How can a small helical protein grip a surface where greasy side chains lie among charged ones? It must cover the hydrophobic groups while leaving the charges either partnered or wet. That is the problem posed by the strands and loops of this site on large ribosomal subunit protein uL24c from Cyanidiaceae. All structures and binding effects here are computed, not measured, and may be mistaken.

Target sequence: MKNTIKKGNQVLVLSGNSKGQIGEVLVIDRKRKQLVVKGINQKTKHMKPKRQGEVGQIIRREYPIHMSQVRLWNG

Starting minibinder, 73 residues: PNYFKSEAEARAFLENYPAIMRMYERVRDDFKTVEELKNYVRDNWADQFSPEELEMIVDAFGILFLEYLAEQQ

A model of the two together, with the target as the first chain:
Amino acid sequence: MKNTIKKGNQVLVLSGNSKGQIGEVLVIDRKRKQLVVKGINQKTKHMKPKRQGEVGQIIRREYPIHMSQVRLWNG
Amino acid sequence: PNYFKSEAEARAFLENYPAIMRMYERVRDDFKTVEELKNYVRDNWADQFSPEELEMIVDAFGILFLEYLAEQQ
């Protein structure tokens, strides 16, 4: 039986630093079995300022995790 | 088809798709040519976008990948 995870589905994170969290799938790469989940596996990205004298931005971005680390969450 | 004239235009367009930008960065090292990258995107990401949206994304990443390859020299 296949559990097919699709963009927009909710998934439960089964391992890693985000274990136990639930989030919405934003994008999937089925060949590499990777997906990006909203609010999950966020890393800090430092955005360089566009002009001299401005403060650069620090933002958090969701990074891909492997499908083996999640399970389809039906509620 | 050529939707974008420059890397700057392609990057501006891709600001609307930050999640697939992260996925592109994850997979881009698996490819040696722009055509390999473009075919991968068409074959594996298509069901998540409309056909026109997909082709714009393919064109944008093709431009970014050419720049990426140049940087590896």

Every substitution is in the binder, and each mutant is compared with the parent sequence, meaning the best design so far.

## Mutant 1

Is p.Arg22Leu an upgrade? No, it is a predicted downgrade. Arg22, in binder helix 2, rests against target Arg61 and Tyr63, close to the positive charges of Lys45 and Arg61. Leucine removes the like charge but yields no reliable pose, so relieving repulsion is apparently not enough.

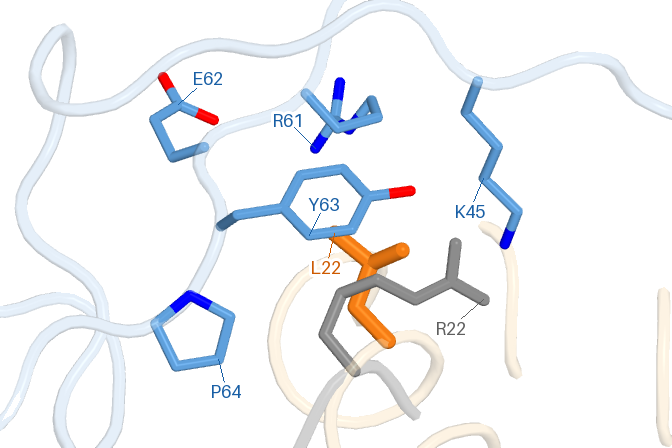
The p.Arg22Leu site, with the old side chain gray, the new one orange, and target residues including Lys45, Arg61 and Tyr63 blue. Only one of the repeated predictions is pictured each time, with dashes for its possible hydrogen bonds; the text follows the consensus of the predictions, so the two can differ.

## Mutant 2

Does p.Ile20Tyr reduce affinity for the target? Yes, it greatly reduces predicted affinity. Ile20 of binder helix 2 leans on target Val27. The mutant cannot be placed with confidence, perhaps because the larger ring does not fit there.

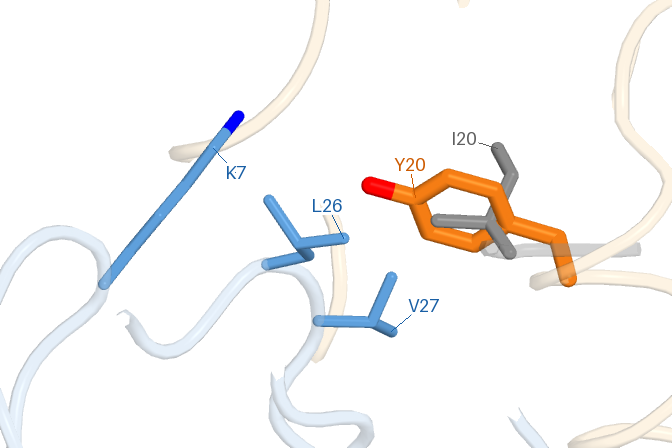
The p.Ile20Tyr site with target Lys7, Leu26 and Val27.

## Mutant 3

Is the mutant with p.Arg26Tyr and p.Tyr40Ile worse at binding than the parent sequence? Yes, it is predicted to be far worse. Binder Arg26 hydrogen-bonds to target Gln34 and the Pro64 backbone, while Tyr40, in binder helix 3, hydrogen-bonds to target Asp29. Isoleucine cannot supply that bond, but with two changes and no trustworthy pose, neither can be singled out.

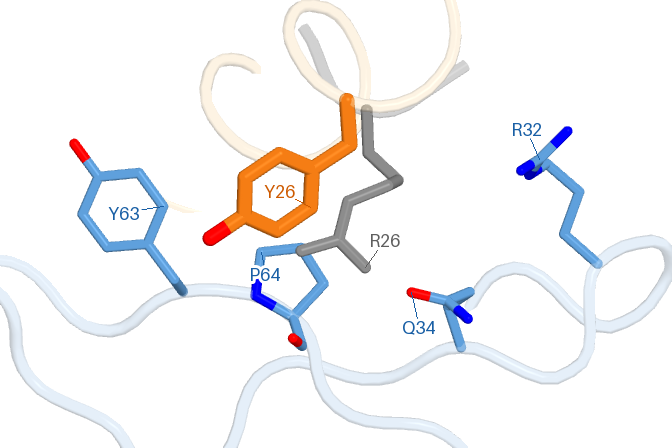
The p.Arg26Tyr substitution laid onto the parent's pose, with target Gln34 and Pro64.

## Mutant 4

True or false: the mutant with p.Ala19Leu and p.Arg26Val binds less tightly than its parent. True, it is predicted to bind less tightly. Ala19 of binder helix 2 nestles against target Leu26, Val27 and Val36. Leucine may crowd this patch, and valine cannot reproduce the hydrogen bonds of binder Arg26, but no dependable structure emerges to separate these possibilities.

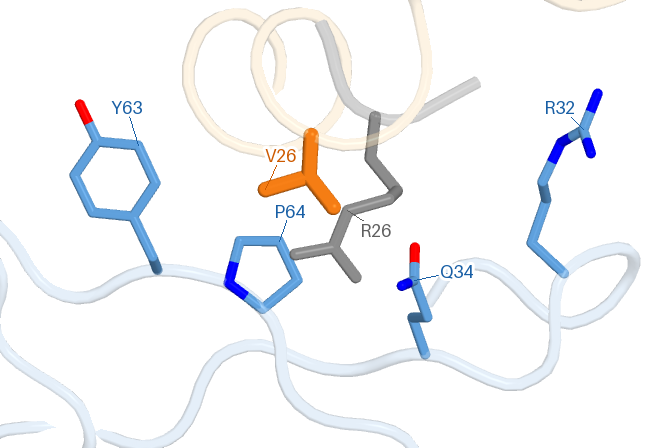
The p.Arg26Val site with target Gln34 and Pro64.

## Mutant 5

Is p.Arg22Ser an upgrade? Yes, a large predicted upgrade, and this becomes the parent sequence. Binder Ser22 still touches target Tyr63 and adds a hydrogen bond to the backbone of target Glu62. Binder Met21 now meets target Arg61, and binder Glu25 hydrogen-bonds to target Tyr63. Since leucine also removes the positive charge yet fares poorly, serine's small size and hydroxyl probably matter too.

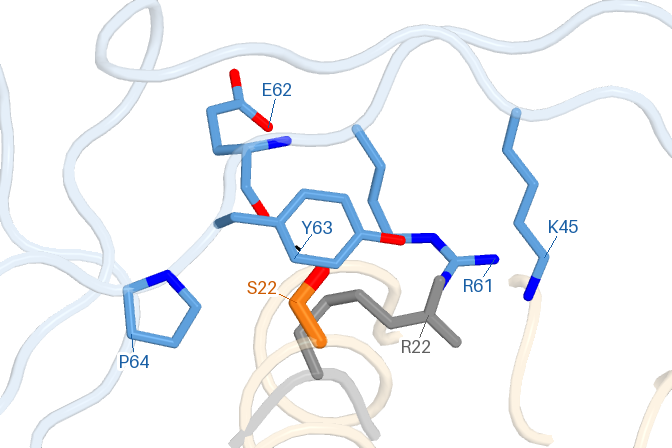
The p.Arg22Ser site with target Arg61, Glu62 and Tyr63.

## Mutant 6

Do p.Ala19Leu and p.Asp30Gln together reduce affinity? Yes, computed affinity falls sharply. Binder Asp30 forms a salt bridge with target Arg32 that neutral glutamine cannot keep, and binder Ala19 fits against target Leu26 and Val36. No convincing pose is found. Both mutants carrying Leu19 lose ground, but neither tests it alone.

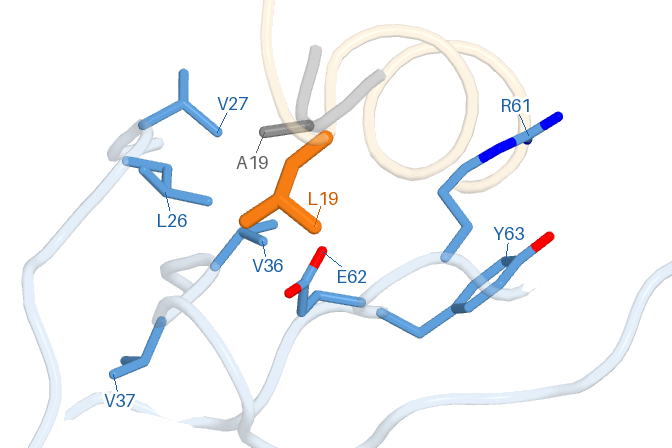
The p.Ala19Leu substitution laid onto the parent's pose, with target Leu26, Val27 and Val36.

## Mutant 7

Is the p.Val27Ile mutant worse at binding than its parent? No, they are predicted to be comparable, and the parent stays. Either side chain on binder helix 2 lies against target Arg32. Binder Trp45 trades packing on target Asp29 for target Val27, with no evident net benefit.

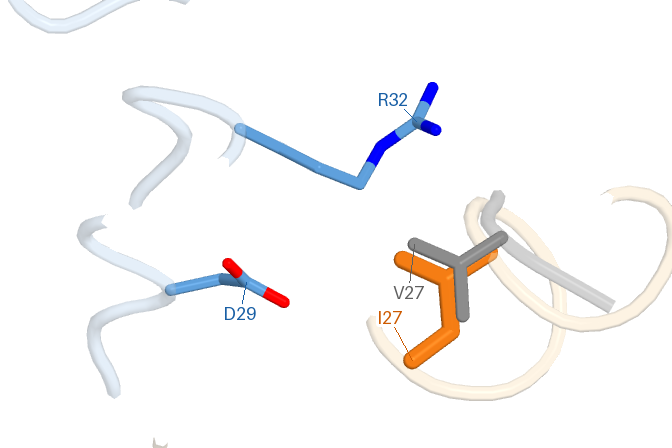
The p.Val27Ile site with target Asp29 and Arg32.

## Mutant 8

True or false: p.Glu25Tyr loosens binding. True, modelled binding is weaker. Binder Glu25 forms salt bridges with target Lys45 and Arg61 and a hydrogen bond with target Tyr63. Tyrosine merely rests on that arginine, and binder Met21, Ser22 and Trp45 lose some packing. This basic patch seems to prefer a negative partner.

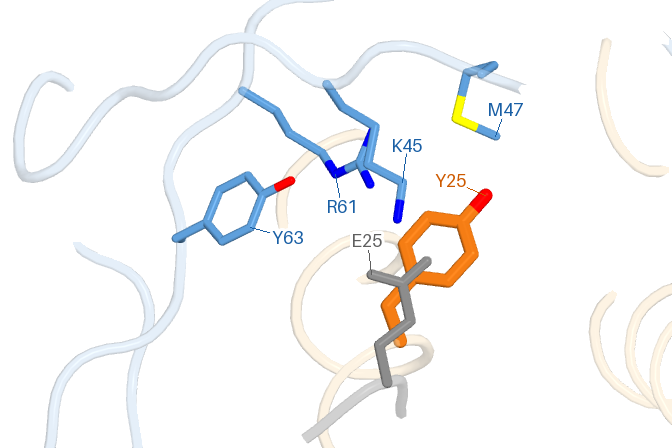
The p.Glu25Tyr site with target Lys45, Arg61 and Tyr63.

## Mutant 9

Is p.Glu25Asn with p.Asp47Glu an upgrade? No, it is a steep predicted downgrade. Asparagine lacks the charge that binder Glu25 offers target Lys45 and Arg61. In binder helix 3, Asp47 pairs with target Arg30, and glutamate keeps the charge but lengthens the reach. The pose is uncertain, and either substitution could contribute.

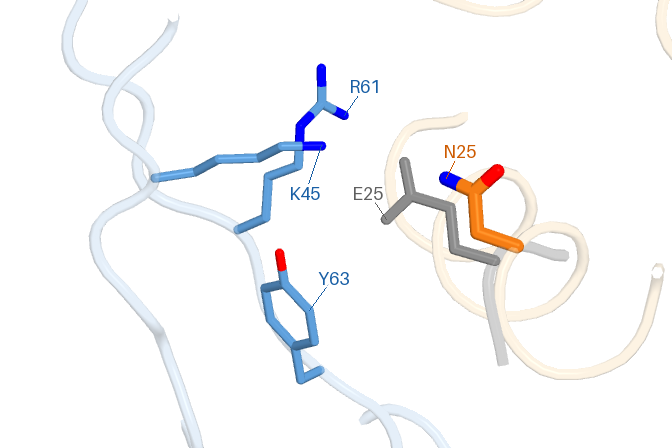
The p.Glu25Asn site with target Lys45, Arg61 and Tyr63.

## Mutant 10

Does p.Trp45Phe reduce affinity? No, it raises predicted affinity and is carried forward. Trp45 of binder helix 3 touches and hydrogen-bonds to target Asp29. Phenylalanine gives up the bond but lies across target Val27, Ile28 and Asp29. Binder Phe49 also reaches target Val27, while binder Ile20, Met21 and Met23 shed some contacts. The smaller ring plausibly sits better on this partly hydrophobic strand.

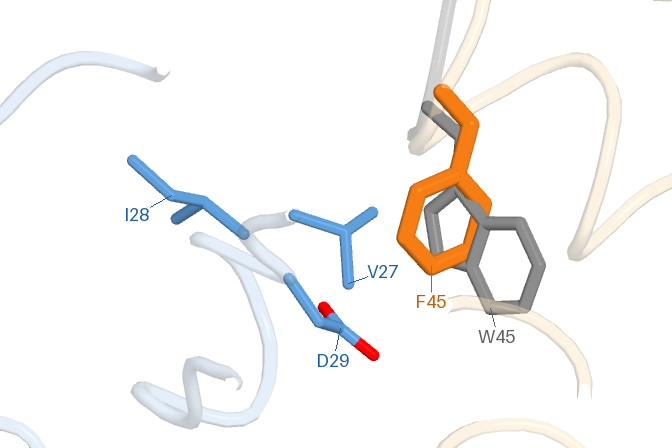
The p.Trp45Phe site with target Val27, Ile28 and Asp29.

## Mutant 11

Is the mutant with p.Ser22His and p.Tyr40His worse at binding than its parent? Yes, much worse by prediction. Binder Ser22 hydrogen-bonds to target Arg61 and the Glu62 backbone, and binder Tyr40 to target Asp29. Histidine may be too bulky at the first position or too short at the second, though no reliable complex is available to judge.

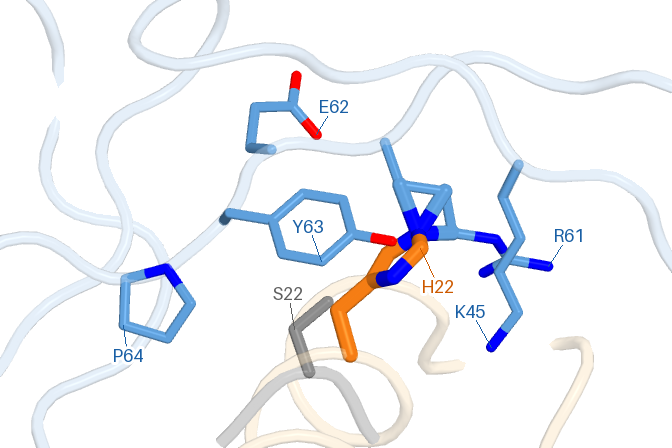
The p.Ser22His site with target Arg61, Glu62 and Tyr63.

## Mutant 12

True or false: p.Glu25Ala with p.Asp30Pro gives weaker binding. True, it is expected to be far weaker. Binder Ala25 makes no lasting contact, forfeiting the salt bridges to target Lys45 and Arg61. Binder Pro30 still touches target Arg32 but cannot pair with its charge, and binder Arg26 loses its bond to the target Pro64 backbone. Both substitutions may hurt, and proline could also distort the helix.

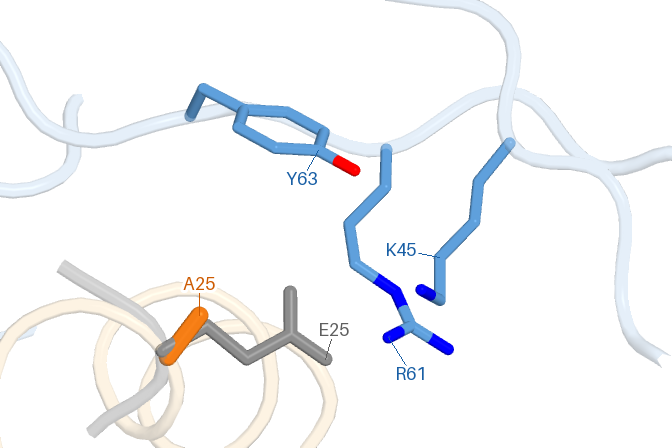
The p.Glu25Ala site with target Lys45, Arg61 and Tyr63.

## Mutant 13

Is p.Pro18Lys with p.Glu25Gln an upgrade? No, the prediction is a major downgrade. Pro18 of binder helix 2 contacts target Arg61, with which binder Glu25 also pairs. Adding a positive charge while removing a negative one probably suits this basic patch badly, but the pose is unresolved and the effects cannot be separated.

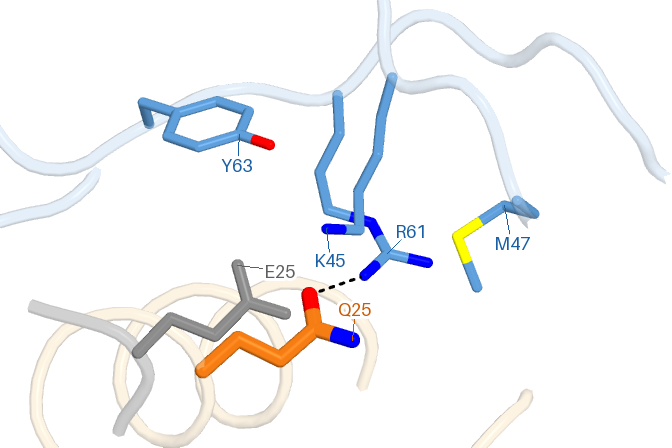
The p.Glu25Gln site with target Lys45, Arg61 and Tyr63.

## Mutant 14

Do p.Arg26His and p.Val27Ile reduce affinity? No, they raise modelled affinity, and both enter the parent sequence. Binder His26 stays against target Pro64 but hydrogen-bonds to target Gln34 instead of the proline's backbone. Binder Ile27 keeps the contact with target Arg32, which binder Tyr40 now touches and hydrogen-bonds to, while binder Phe49 leaves target Val27. Because p.Val27Ile alone changes little in an earlier parent, histidine is the likelier contributor, though the two may cooperate.

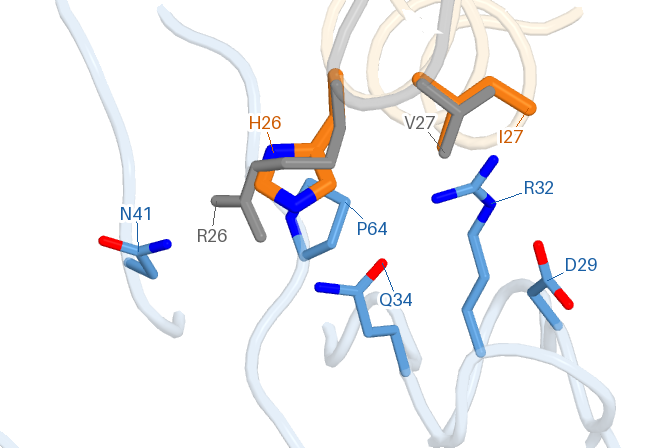
The p.Arg26His and p.Val27Ile sites with target Arg32, Gln34 and Pro64.

## Mutant 15

Is the p.His26Tyr mutant worse at binding than its parent? No, predicted binding is comparable, and histidine stays. Binder Tyr26 replaces the hydrogen bond to target Gln34 with packing and still covers target Pro64, while binder Phe49 regains target Val27. This tolerance casts suspicion on p.Tyr40Ile in mutant 3, although the parents differ.

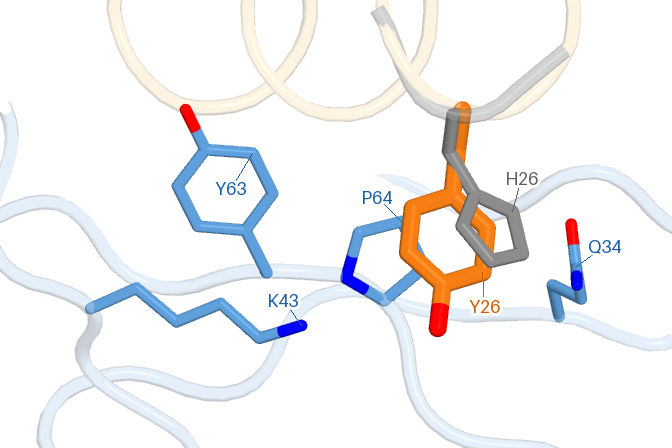
The p.His26Tyr site with target Gln34 and Pro64.

## Mutant 16

True or false: the p.Phe31Glu mutant binds less tightly than its parent. True, its predicted grip is weaker. Phe31, in a binder loop, only grazes target Arg32, and glutamate finds no stable partner. Among other shifts, binder Ile27 leaves target Arg32, and binder Arg28 nears the like charge of target Lys45. The effect may be indirect, with phenylalanine supporting the binder's own shape.

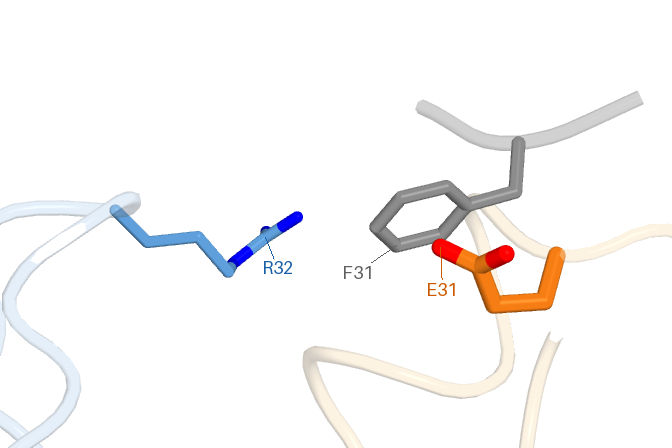
The p.Phe31Glu site with target Arg32.

## Mutant 17

Is p.Gln48Met an upgrade? No, it is a severe computed downgrade. Gln48 of binder helix 3 lies against target Lys7 and Ile28, hydrogen-bonding through its own backbone to the former and reaching the backbone of the latter. Methionine gives no credible pose, suggesting that the side-chain amide is an anchor.

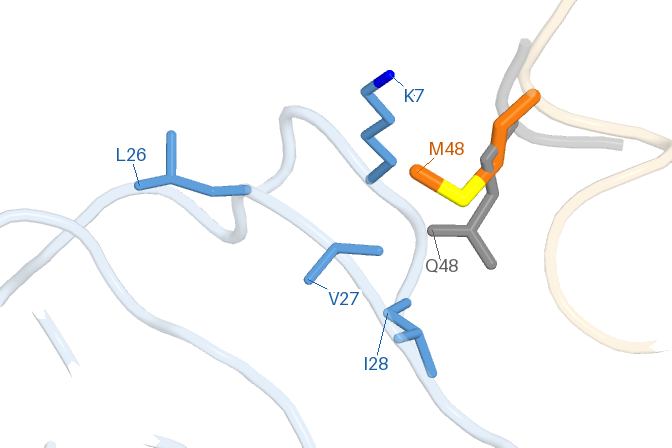
The p.Gln48Met substitution laid onto the parent's pose, with target Lys7 and Ile28.

## What the target favors

The best design is mutant 14, which carries p.Arg22Ser, p.Arg26His, p.Val27Ile and p.Trp45Phe and is predicted to bind far better than the start.

Final sequence: PNYFKSEAEARAFLENYPAIMSMYEHIRDDFKTVEELKNYVRDNFADQFSPEELEMIVDAFGILFLEYLAEQQ

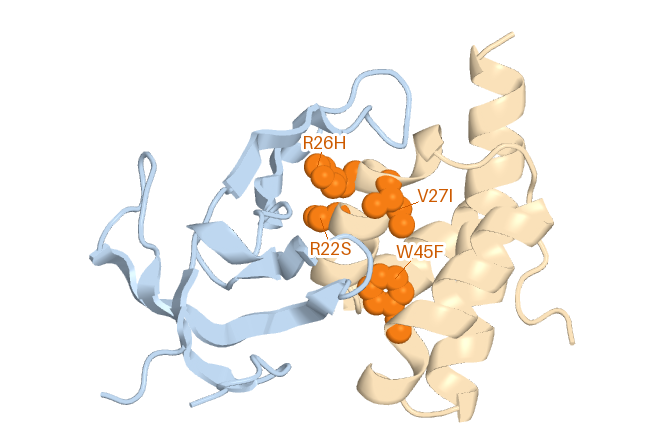
The final complex, with the target pale blue, the binder pale orange and the substituted side chains as orange spheres.

On binder helix 2, the predictions favor a small hydrogen-bonding residue at 22 and glutamate at 25, facing target Lys45, Arg61 and Tyr63. Histidine or tyrosine suits position 26, over target Pro64. The best design also keeps a small Ala19 against the target's hydrophobic strands, Met23 against target Leu35 and Pro64, and Ile27 and acidic Asp30 beside target Arg32.

On binder helix 3, they favor phenylalanine at 45 along target Val27 to Asp29 and glutamine at 48 for its bond to the target backbone, with Tyr40 linking target Asp29 and Arg32.

They disfavor arginine or leucine at binder position 22, a bulky ring at 20, an acid replacing Phe31, and loss of the amide at 48. Every mutant lacking the charge at 25 or 30 also fares worse, although most of that evidence comes from paired substitutions.